# Mutating a minibinder against an aromatic ring-opening dioxygenase

The binder covered a mixed surface on its target, an aromatic ring-opening dioxygenase from Pseudomonadota. The site took in a partly charged helix, a strand and adjoining loop with accessible backbone, and hydrophobic side chains in nearby loops and at the C-terminus. All structures and outcomes here were computed, and none was tested at the bench.

Target sequence: MSGAPYHAHIYYADRERAAAAALRETFIALAEGGKDAPVLFVGRMMDRGVGPHPIPQYEIHFRERSVEEVVARIEASGLRALVHPLTDDDLADHTRLARWIGEPVQLDESTLDPPGRNQGVERFGKTDF

Starting binder, 63 residues: SFEELYEFYKKFFKKKGILLEPDKYFYYFYKKNNPIRQVAFKREEKDKLLKFLKKVYKKKLKQ

Here is the predicted structure of the unmutated complex.
């Protein structure tokens, strides 16, 4: 294992969508190379609020060792983002363990699992279908 | 053919509230009521996609 699992959520307003898509292309390039790649998953662009995220975003998955490279690229883009680890405490992941790039987005915390319960979300693994 | 199987699975899963949608780089597979939880396959990974779809299809038939 190459460190703790992490997610980042890259937010964009409608006028920023092209910039978000361009950044997303760089993460797709970083996802080449299988299990050792700096980025492990690049999500679909969600052009509306979903889950705790009230504005458009896409997510990426990576390991702790790639956090600073991911952050540097997001910072260069000028886009707002949430970077957080995946622990057994979904609320903590999105609050006290969260790292914000740019102005924080007010999340809908009512959608997050309570501490010690992470229903429908696998920590350190893939979503079950 | 890939196209025939893909359309079969897409239609089947849509009835279950599950969407199979491509973009330029990936095929995405996700539940409509929980779209942030998603699985992706590169466009060139058609065999892996079909294997995954078959696995989930068999699971849904048992439910």
């Amino acid at each position: 294992m190459s460190g703790a699992p992490y997610h980042a959520h890259i937010y964009y307003a409608d006028r920023e969508r092209a910039a978000a898509a361009a950044l997303r292309e760089t993460f797709i390039a970083l996802a080449e190379g299988g299990k050792d790649a700096p980025v492990l998953f690049v999500g679909r662009m969600m052009d509306r609020g979903v889950g705790p995220h009230p504005i458009p975003q896409y997510e990426i998955h990576f390991r702790e060792r790639s956090v600073e490279e991911v952050v540097a690229r997001i910072e260069a883009s000028g886009l707002r983002a949430l970077v957080h680890p995946l622990t057994d405490d979904d609320l903590a992941d999105h609050t006290r363990l969260a790292r914000w790039i740019g102005e924080p987005v007010q999340l809908d915390e009512s959608t997050l699992d309570p501490p010690g319960r992470n229903q429908g979300v696998e920590r350190f693994g893939k979503t079950d279908f | 053919s890939f196209e025939e199987l893909y359309e079969f699975y897409k239609k089947f899963f849509k009835k279950k509230g599950i969407l199979l949608e491509p973009d330029k780089y990936f095929y995405y597979f996700y539940k409509k009521n929980n779209p942030i939880r998603q699985v992706a396959f590169k466009r060139e990974e058609k065999d892996k996609l079909l294997k995954f779809l078959k696995k989930v299809y068999k699971k849904k038939l048992k439910q």

Each step made one mutation in the parent, meaning the best design up to that point.

## 1. Y30A

Tyr30, in the binder's second strand, lay against target Arg44 and hydrogen-bonded to it. With Y30A introduced, predicted affinity for the target fell. The variant could not be placed reliably, and the parent was kept. A methyl group probably could not replace the ring's support of the arginine.

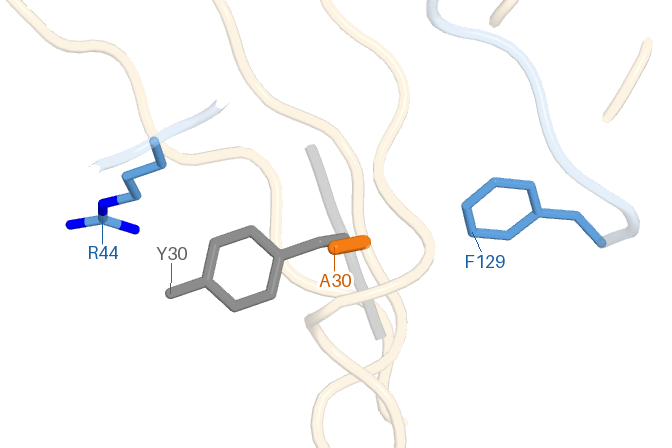
Y30A, with the old side chain in gray, the new one in orange, and target Arg44 and Phe129 in blue. Dashes in these pictures mark polar contacts in a single prediction; the text follows the consensus of the predictions, so the two can differ.

## 2. A40Y

Ala40, in the binder's third strand, rested against target Phe41. Compared with the parent, A40Y was predicted to be far worse and was dropped. Its binding geometry was uncertain, but a tyrosine ring may simply have been too large for the space that alanine filled.

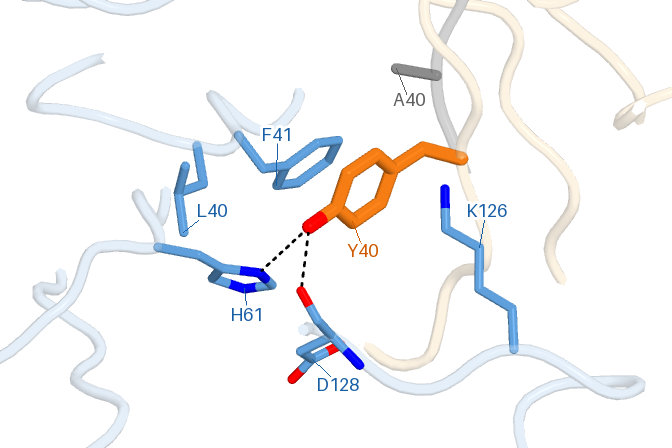
A40Y with target Leu40, Phe41, His61, Lys126 and Asp128.

## 3. Y28Q

Binder Tyr28, in the second strand, lay across target Gly43 and Arg44 and hydrogen-bonded to target Arg24 and the backbone of Val42 and Gly43. Carrying Y28Q, the binder was expected to bind much less readily, so tyrosine stayed. No dependable contacts emerged. Glutamine can form hydrogen bonds, but it likely lacked the reach and broad flat face needed here.

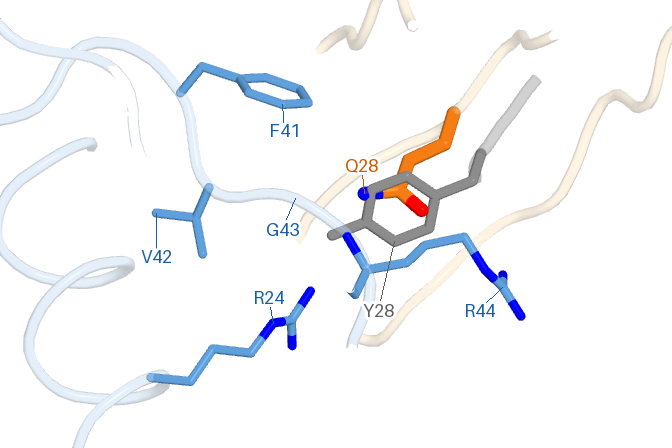
Y28Q with target Arg24, Phe41, Val42, Gly43 and Arg44.

## 4. K42S

Lys42, in the binder's third strand, only grazed target Glu32. In predicted binding, the K42S variant was severely impaired, and it was set aside with its placement unresolved. So light a contact did not explain so large a loss, although attraction between the opposite charges may have mattered.

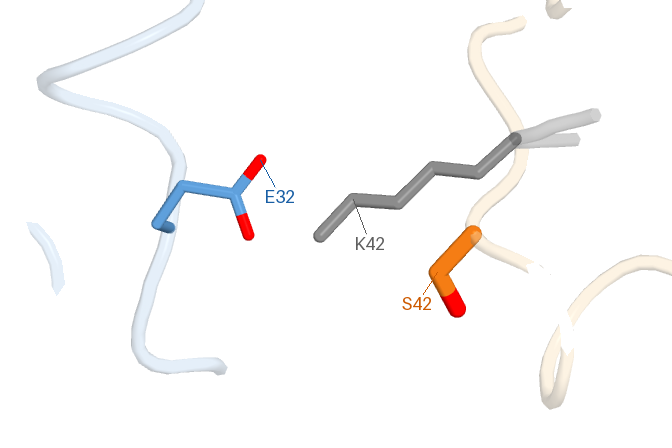
K42S overlaid on the parent's pose, beside target Glu32.

## 5. R37K

Arg37, in a binder loop, brushed target Thr127 and Phe129. With R37K introduced, modelled affinity fell, and arginine was retained. The lysine's contacts could not be assigned. Since the charge was preserved, arginine's longer reach or its guanidinium group may have been useful, though the parent's faint contacts gave little evidence.

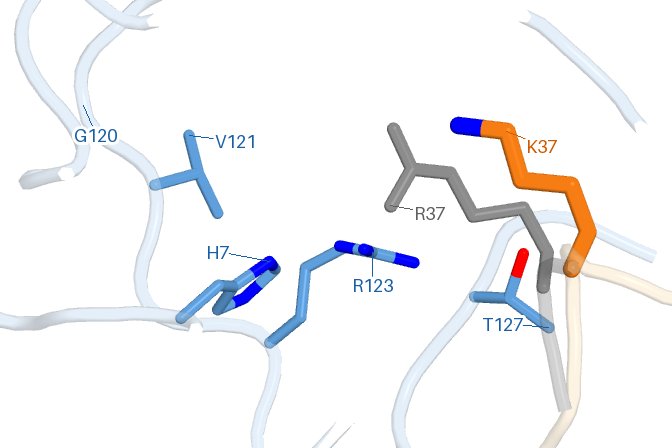
R37K with target His7, Gly120, Val121, Arg123 and Thr127.

## 6. P35E

Pro35, in the same binder loop, sat against target Val50. P35E ranked far below the parent in predicted binding and was discarded. The model gave no trustworthy arrangement for the pair. Glutamate plausibly loosened a loop that proline had stiffened, while also bringing a charge up to a nonpolar side chain.

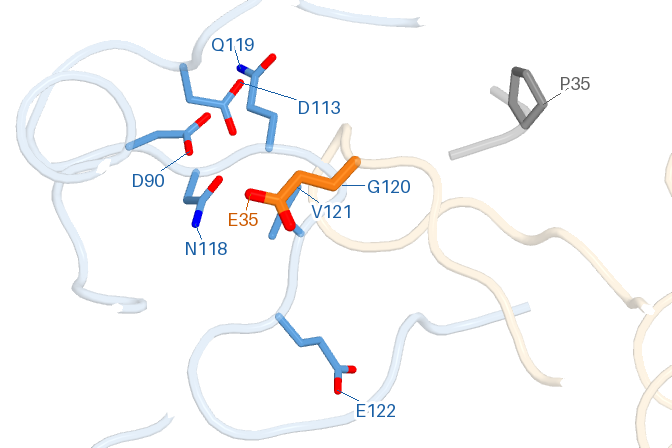
P35E superimposed on the parent's pose, with target residues including Asp90, Asp113, Asn118 and Glu122.

## 7. Y28W

This mutation enlarged binder Tyr28, whose ring covered target Gly43 and Arg44 while it bonded to Arg24 and the target backbone. The Y28W binder was predicted to engage the target less readily and was not kept. Its orientation remained in doubt. Tryptophan preserved an aromatic face, but its bulk and differently placed donor probably fitted the polar partners poorly.

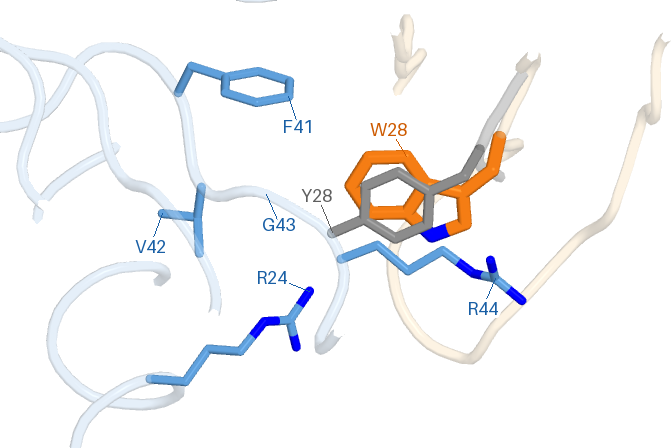
Y28W among target Arg24, Phe41, Val42, Gly43 and Arg44.

## 8. F26E

Phe26, in the binder's second strand, leaned on Ile28 of the target helix. Binding-wise, the F26E variant was predicted to be badly impaired, and the parent stood. The complex was too uncertain to read. A carboxylate would be costly to strip of water beside isoleucine, which likely contributed to the loss.

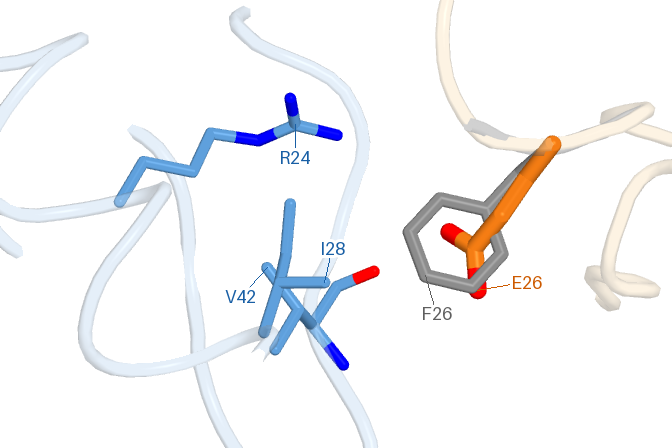
F26E laid onto the parent's pose, with target Arg24, Ile28 and Val42.

## 9. Y28K

Lysine replaced binder Tyr28, the residue that linked target Arg24 with the stretch from Val42 to Arg44. With Y28K in place, computed affinity fell, and the mutation was dropped. No reliable placement was found. Losing the ring and bringing a positive charge near the target's arginines could both have hurt, though the penalty was smaller than with neutral glutamine.

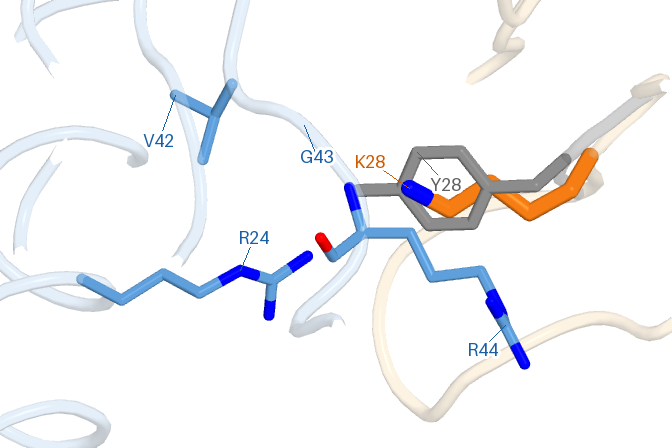
Y28K overlaid on the parent's pose, with target Arg24, Val42, Gly43 and Arg44.

## 10. Q38I

Binder loop residue Gln38 touched target Phe41 and Gly43 and hydrogen-bonded to target Glu59 and the Arg44 backbone. Against the parent, Q38I came out far worse in the prediction and was rejected. Its new contacts were unclear. Isoleucine has no side-chain donor or acceptor, and its branched shape may also have crowded the target backbone.

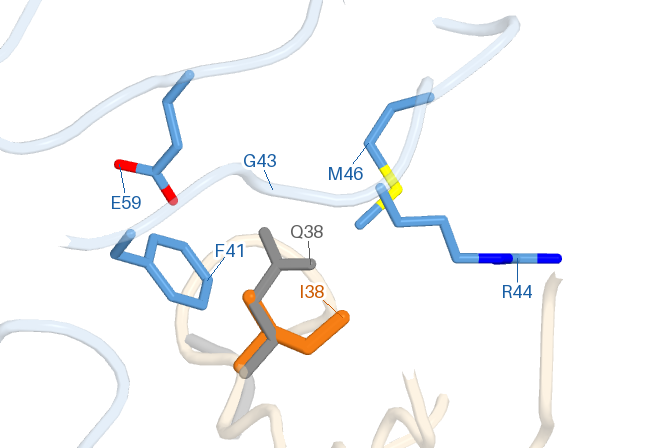
Q38I with target Phe41, Gly43, Arg44, Met46 and Glu59.

## 11. K42I

Binder Lys42, in marginal contact with target Glu32, was exchanged for a hydrophobic residue that favors strands. With K42I, the binder was expected to bind far less readily, so lysine remained. The variant had no well-defined position on the target. Serine and isoleucine both removed a long, positively charged side chain, which suggested a shared cause.

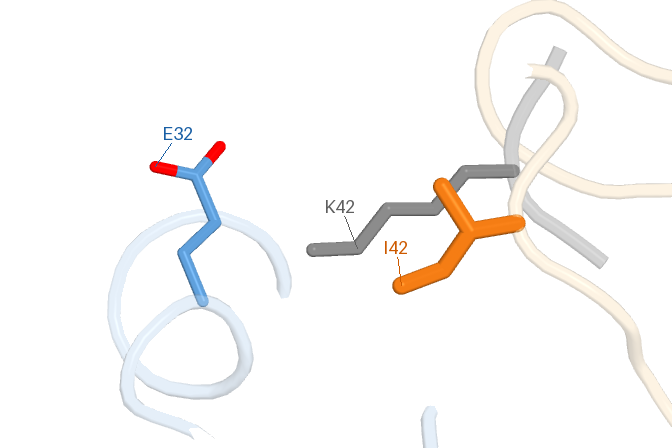
K42I beside target Glu32.

## 12. Y25G

Tyr25, in the loop before the binder's second strand, lay against target Glu25 and Ile28 and hydrogen-bonded to the glutamate. Modelled binding of the Y25G variant was impaired, and it went no further. Its docking was uncertain. Glycine removed the whole side chain and probably made the turn more flexible too.

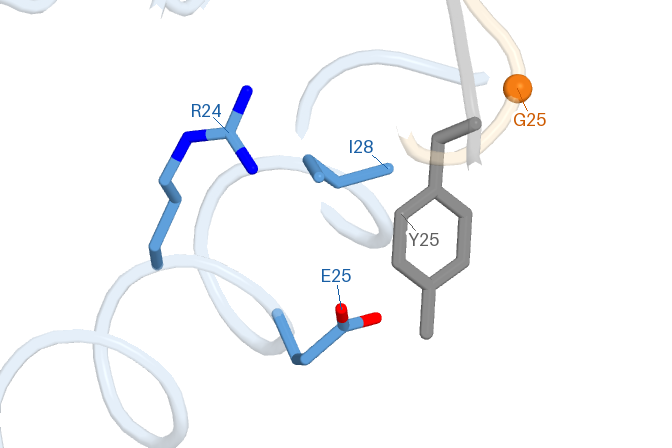
Y25G with target Arg24, Glu25 and Ile28.

## 13. Y25L

Leucine was next put in place of binder Tyr25, facing target Glu25 and Ile28. With Y25L introduced, predicted affinity fell sharply, and tyrosine was kept. No credible interface could be read. Hydrophobicity alone seemed insufficient here. The contacts did not explain why leucine fared worse than glycine, though glycine may accommodate the turn more easily.

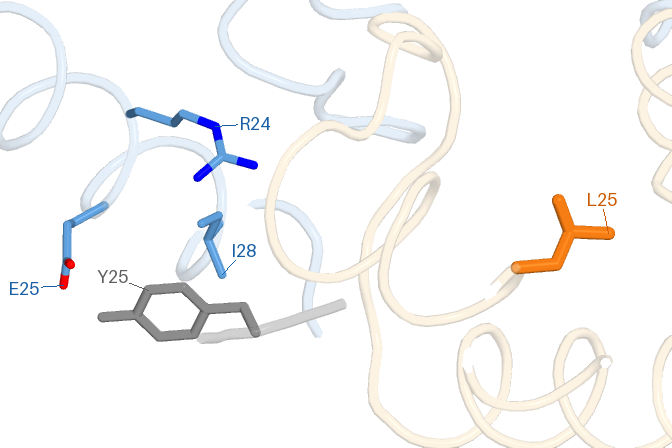
Y25L superimposed on the parent's pose, with target Arg24, Glu25 and Ile28.

## 14. F26D

Binder Phe26, a nonpolar partner of target Ile28, became aspartate. Relative to the parent, F26D was computed to be far worse and was discarded. The binding mode was again unresolved. Both acidic replacements pointed to a need for hydrophobic contact, although neither showed whether the side chain had to be aromatic.

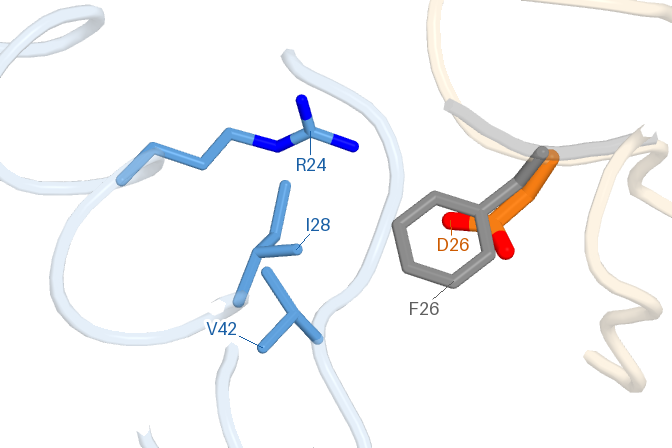
F26D with target Arg24, Ile28 and Val42.

## 15. Y28H

A smaller ring replaced binder Tyr28 at its site between target Arg24 and the Val42 to Arg44 segment. The Y28H binder was predicted to bind much less readily, leaving the parent unchanged. Its contacts could not be trusted. Histidine is aromatic and polar, but it was probably too short to reproduce tyrosine's hydrogen bonds.

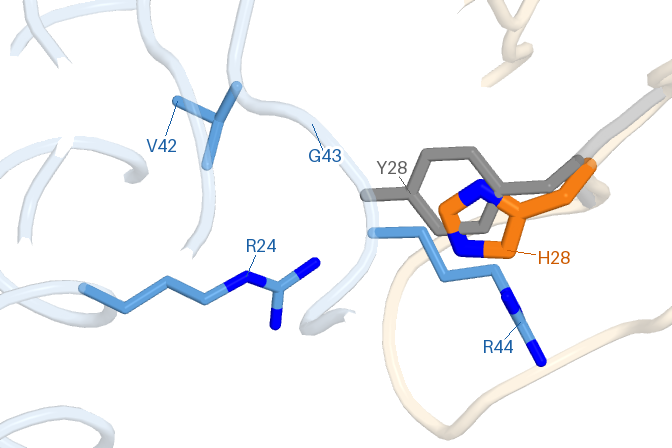
Y28H laid onto the parent's pose, with target Arg24, Val42, Gly43 and Arg44.

## 16. I36L

Binder loop residue Ile36 rested on target Val50. In predicted binding, the I36L variant was improved, and it became the parent. Leu36 kept the Val50 contact, reached target His53 and formed a hydrogen bond from its own backbone to target Arg123. Moving the side-chain branch outward probably let it fit the target loop more closely.

Other contacts shifted and may have contributed. Binder Glu21 settled against target Arg44, binder Tyr30 met target Met46, and binder Arg37 formed a salt bridge with target Asp128. Hydrogen bonds from binder Tyr30 to target Arg44 and from binder Gln38 to target Glu59 were lost.

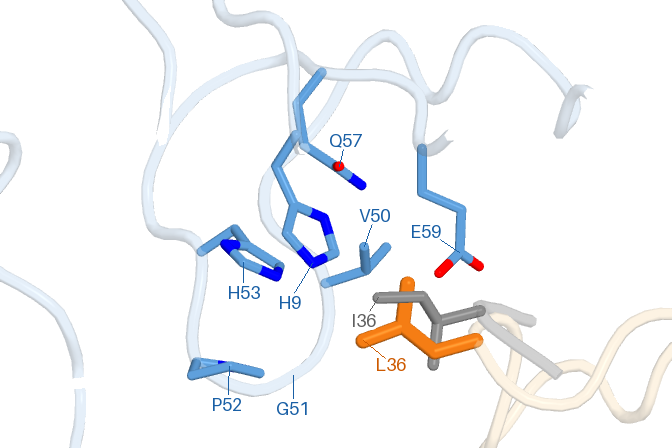
I36L with target His9, Val50, Gly51, Pro52, His53, Gln57 and Glu59.

## 17. Y28Q

In the parent carrying I36L, binder Tyr28 still covered target Gly43 and Arg44 and bonded to Arg24 and the target backbone. With Y28Q added, computed affinity fell steeply, and the mutation was not carried forward. As in step 3, the complex was poorly defined. The altered loop apparently could not compensate for losing this tyrosine.

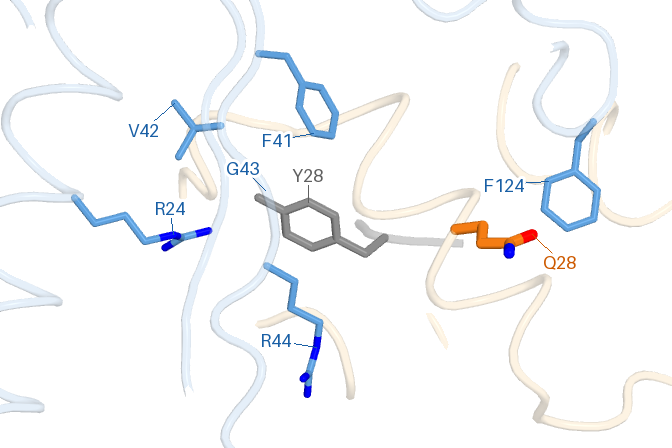
Y28Q overlaid on the parent's pose, with target Arg24, Phe41 through Arg44, and Phe124.

## 18. F29I

Phe29, in the binder's second strand, had touched target Phe129 at the start but lay against target Phe124 in the current parent. Against that parent, F29I was predicted to be far better, and it took over as the parent.

Ile29 contacted target Phe129. Binder Ile18 and Lys31 also switched from target Phe124 to Phe129, and binder Phe52 joined them, while the salt bridge from binder Arg37 to target Asp128 disappeared. The smaller, strand-favoring isoleucine may have left room for the target's terminal ring to settle into a hydrophobic pocket on the binder.

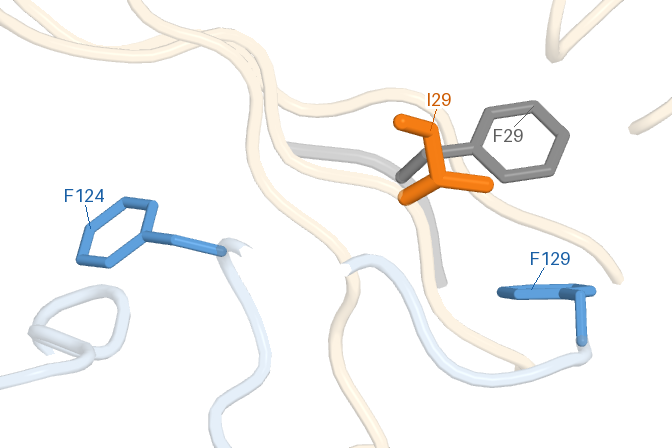
F29I with target Phe124 and Phe129.

## 19. E21D

Glu21, in the binder's first strand, lay along target Arg44 and formed a salt bridge with it. Given E21D, the binder was expected to bind far less readily, so glutamate stayed. The variant's position could not be established. Aspartate kept the charge but was shorter by a methylene, suggesting that this pairing depended on reach.

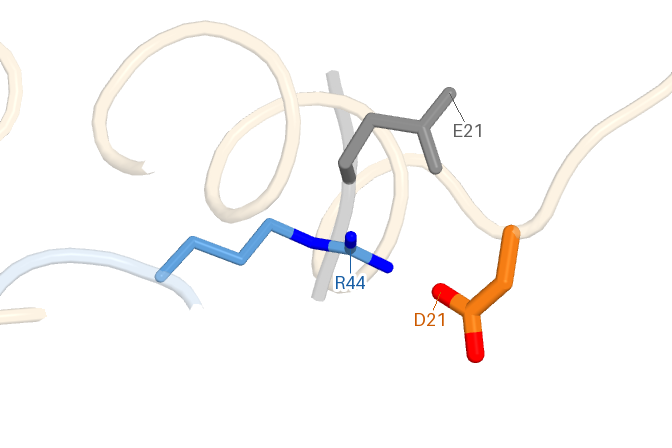
E21D superimposed on the parent's pose, beside target Arg44.

## The resulting design

The best design was I36L/F29I, which ranked far above the start in predicted binding and had a confidently modelled interface.

Final sequence: SFEELYEFYKKFFKKKGILLEPDKYFYYIYKKNNPLRQVAFKREEKDKLLKFLKKVYKKKLKQ

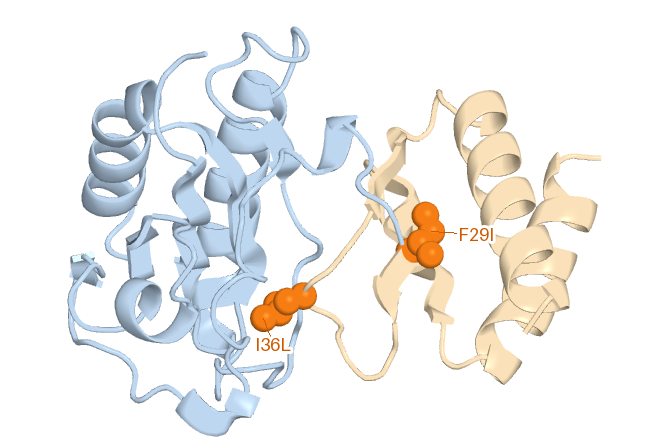
The whole final complex, with the target in pale blue, the binder in pale orange and the I36L/F29I side chains as orange spheres.

## What the target wants from a binder

The predictions favored tyrosine at binder position 28, where it covered target Gly43 and Arg44 and bonded to Arg24 and the target backbone. Glutamine, histidine, lysine and tryptophan all fell short. Toward the target helix, they favored binder Tyr25 and Phe26 over target Ile28, and disfavored glycine or leucine at the former and acids at the latter.

Hydrophobic shape appeared to matter more than size. Binder Ile29 met target Phe129 together with binder Ile18, Lys31, Val39, Phe52 and Val56. Binder Pro35 and Leu36 suited the target loop around Val50, and the small binder Ala40 suited target Phe41. Binder Tyr30, which ended up against target Met46, was preferred to alanine.

The preferred polar residues were long ones: binder Glu21 for target Arg44, binder Gln38 for that arginine's backbone, and binder Lys42 and Arg37, which in the final model formed salt bridges with target Glu32 and Asp113, respectively. Binder Arg37 also sat near the like charge of target Arg123, a possible liability. On the binder, the predictions argued against shortening Glu21, swapping Arg37 for lysine, making Gln38 nonpolar, neutralizing Lys42, placing an acid at position 35 or adding a bulky ring at position 40.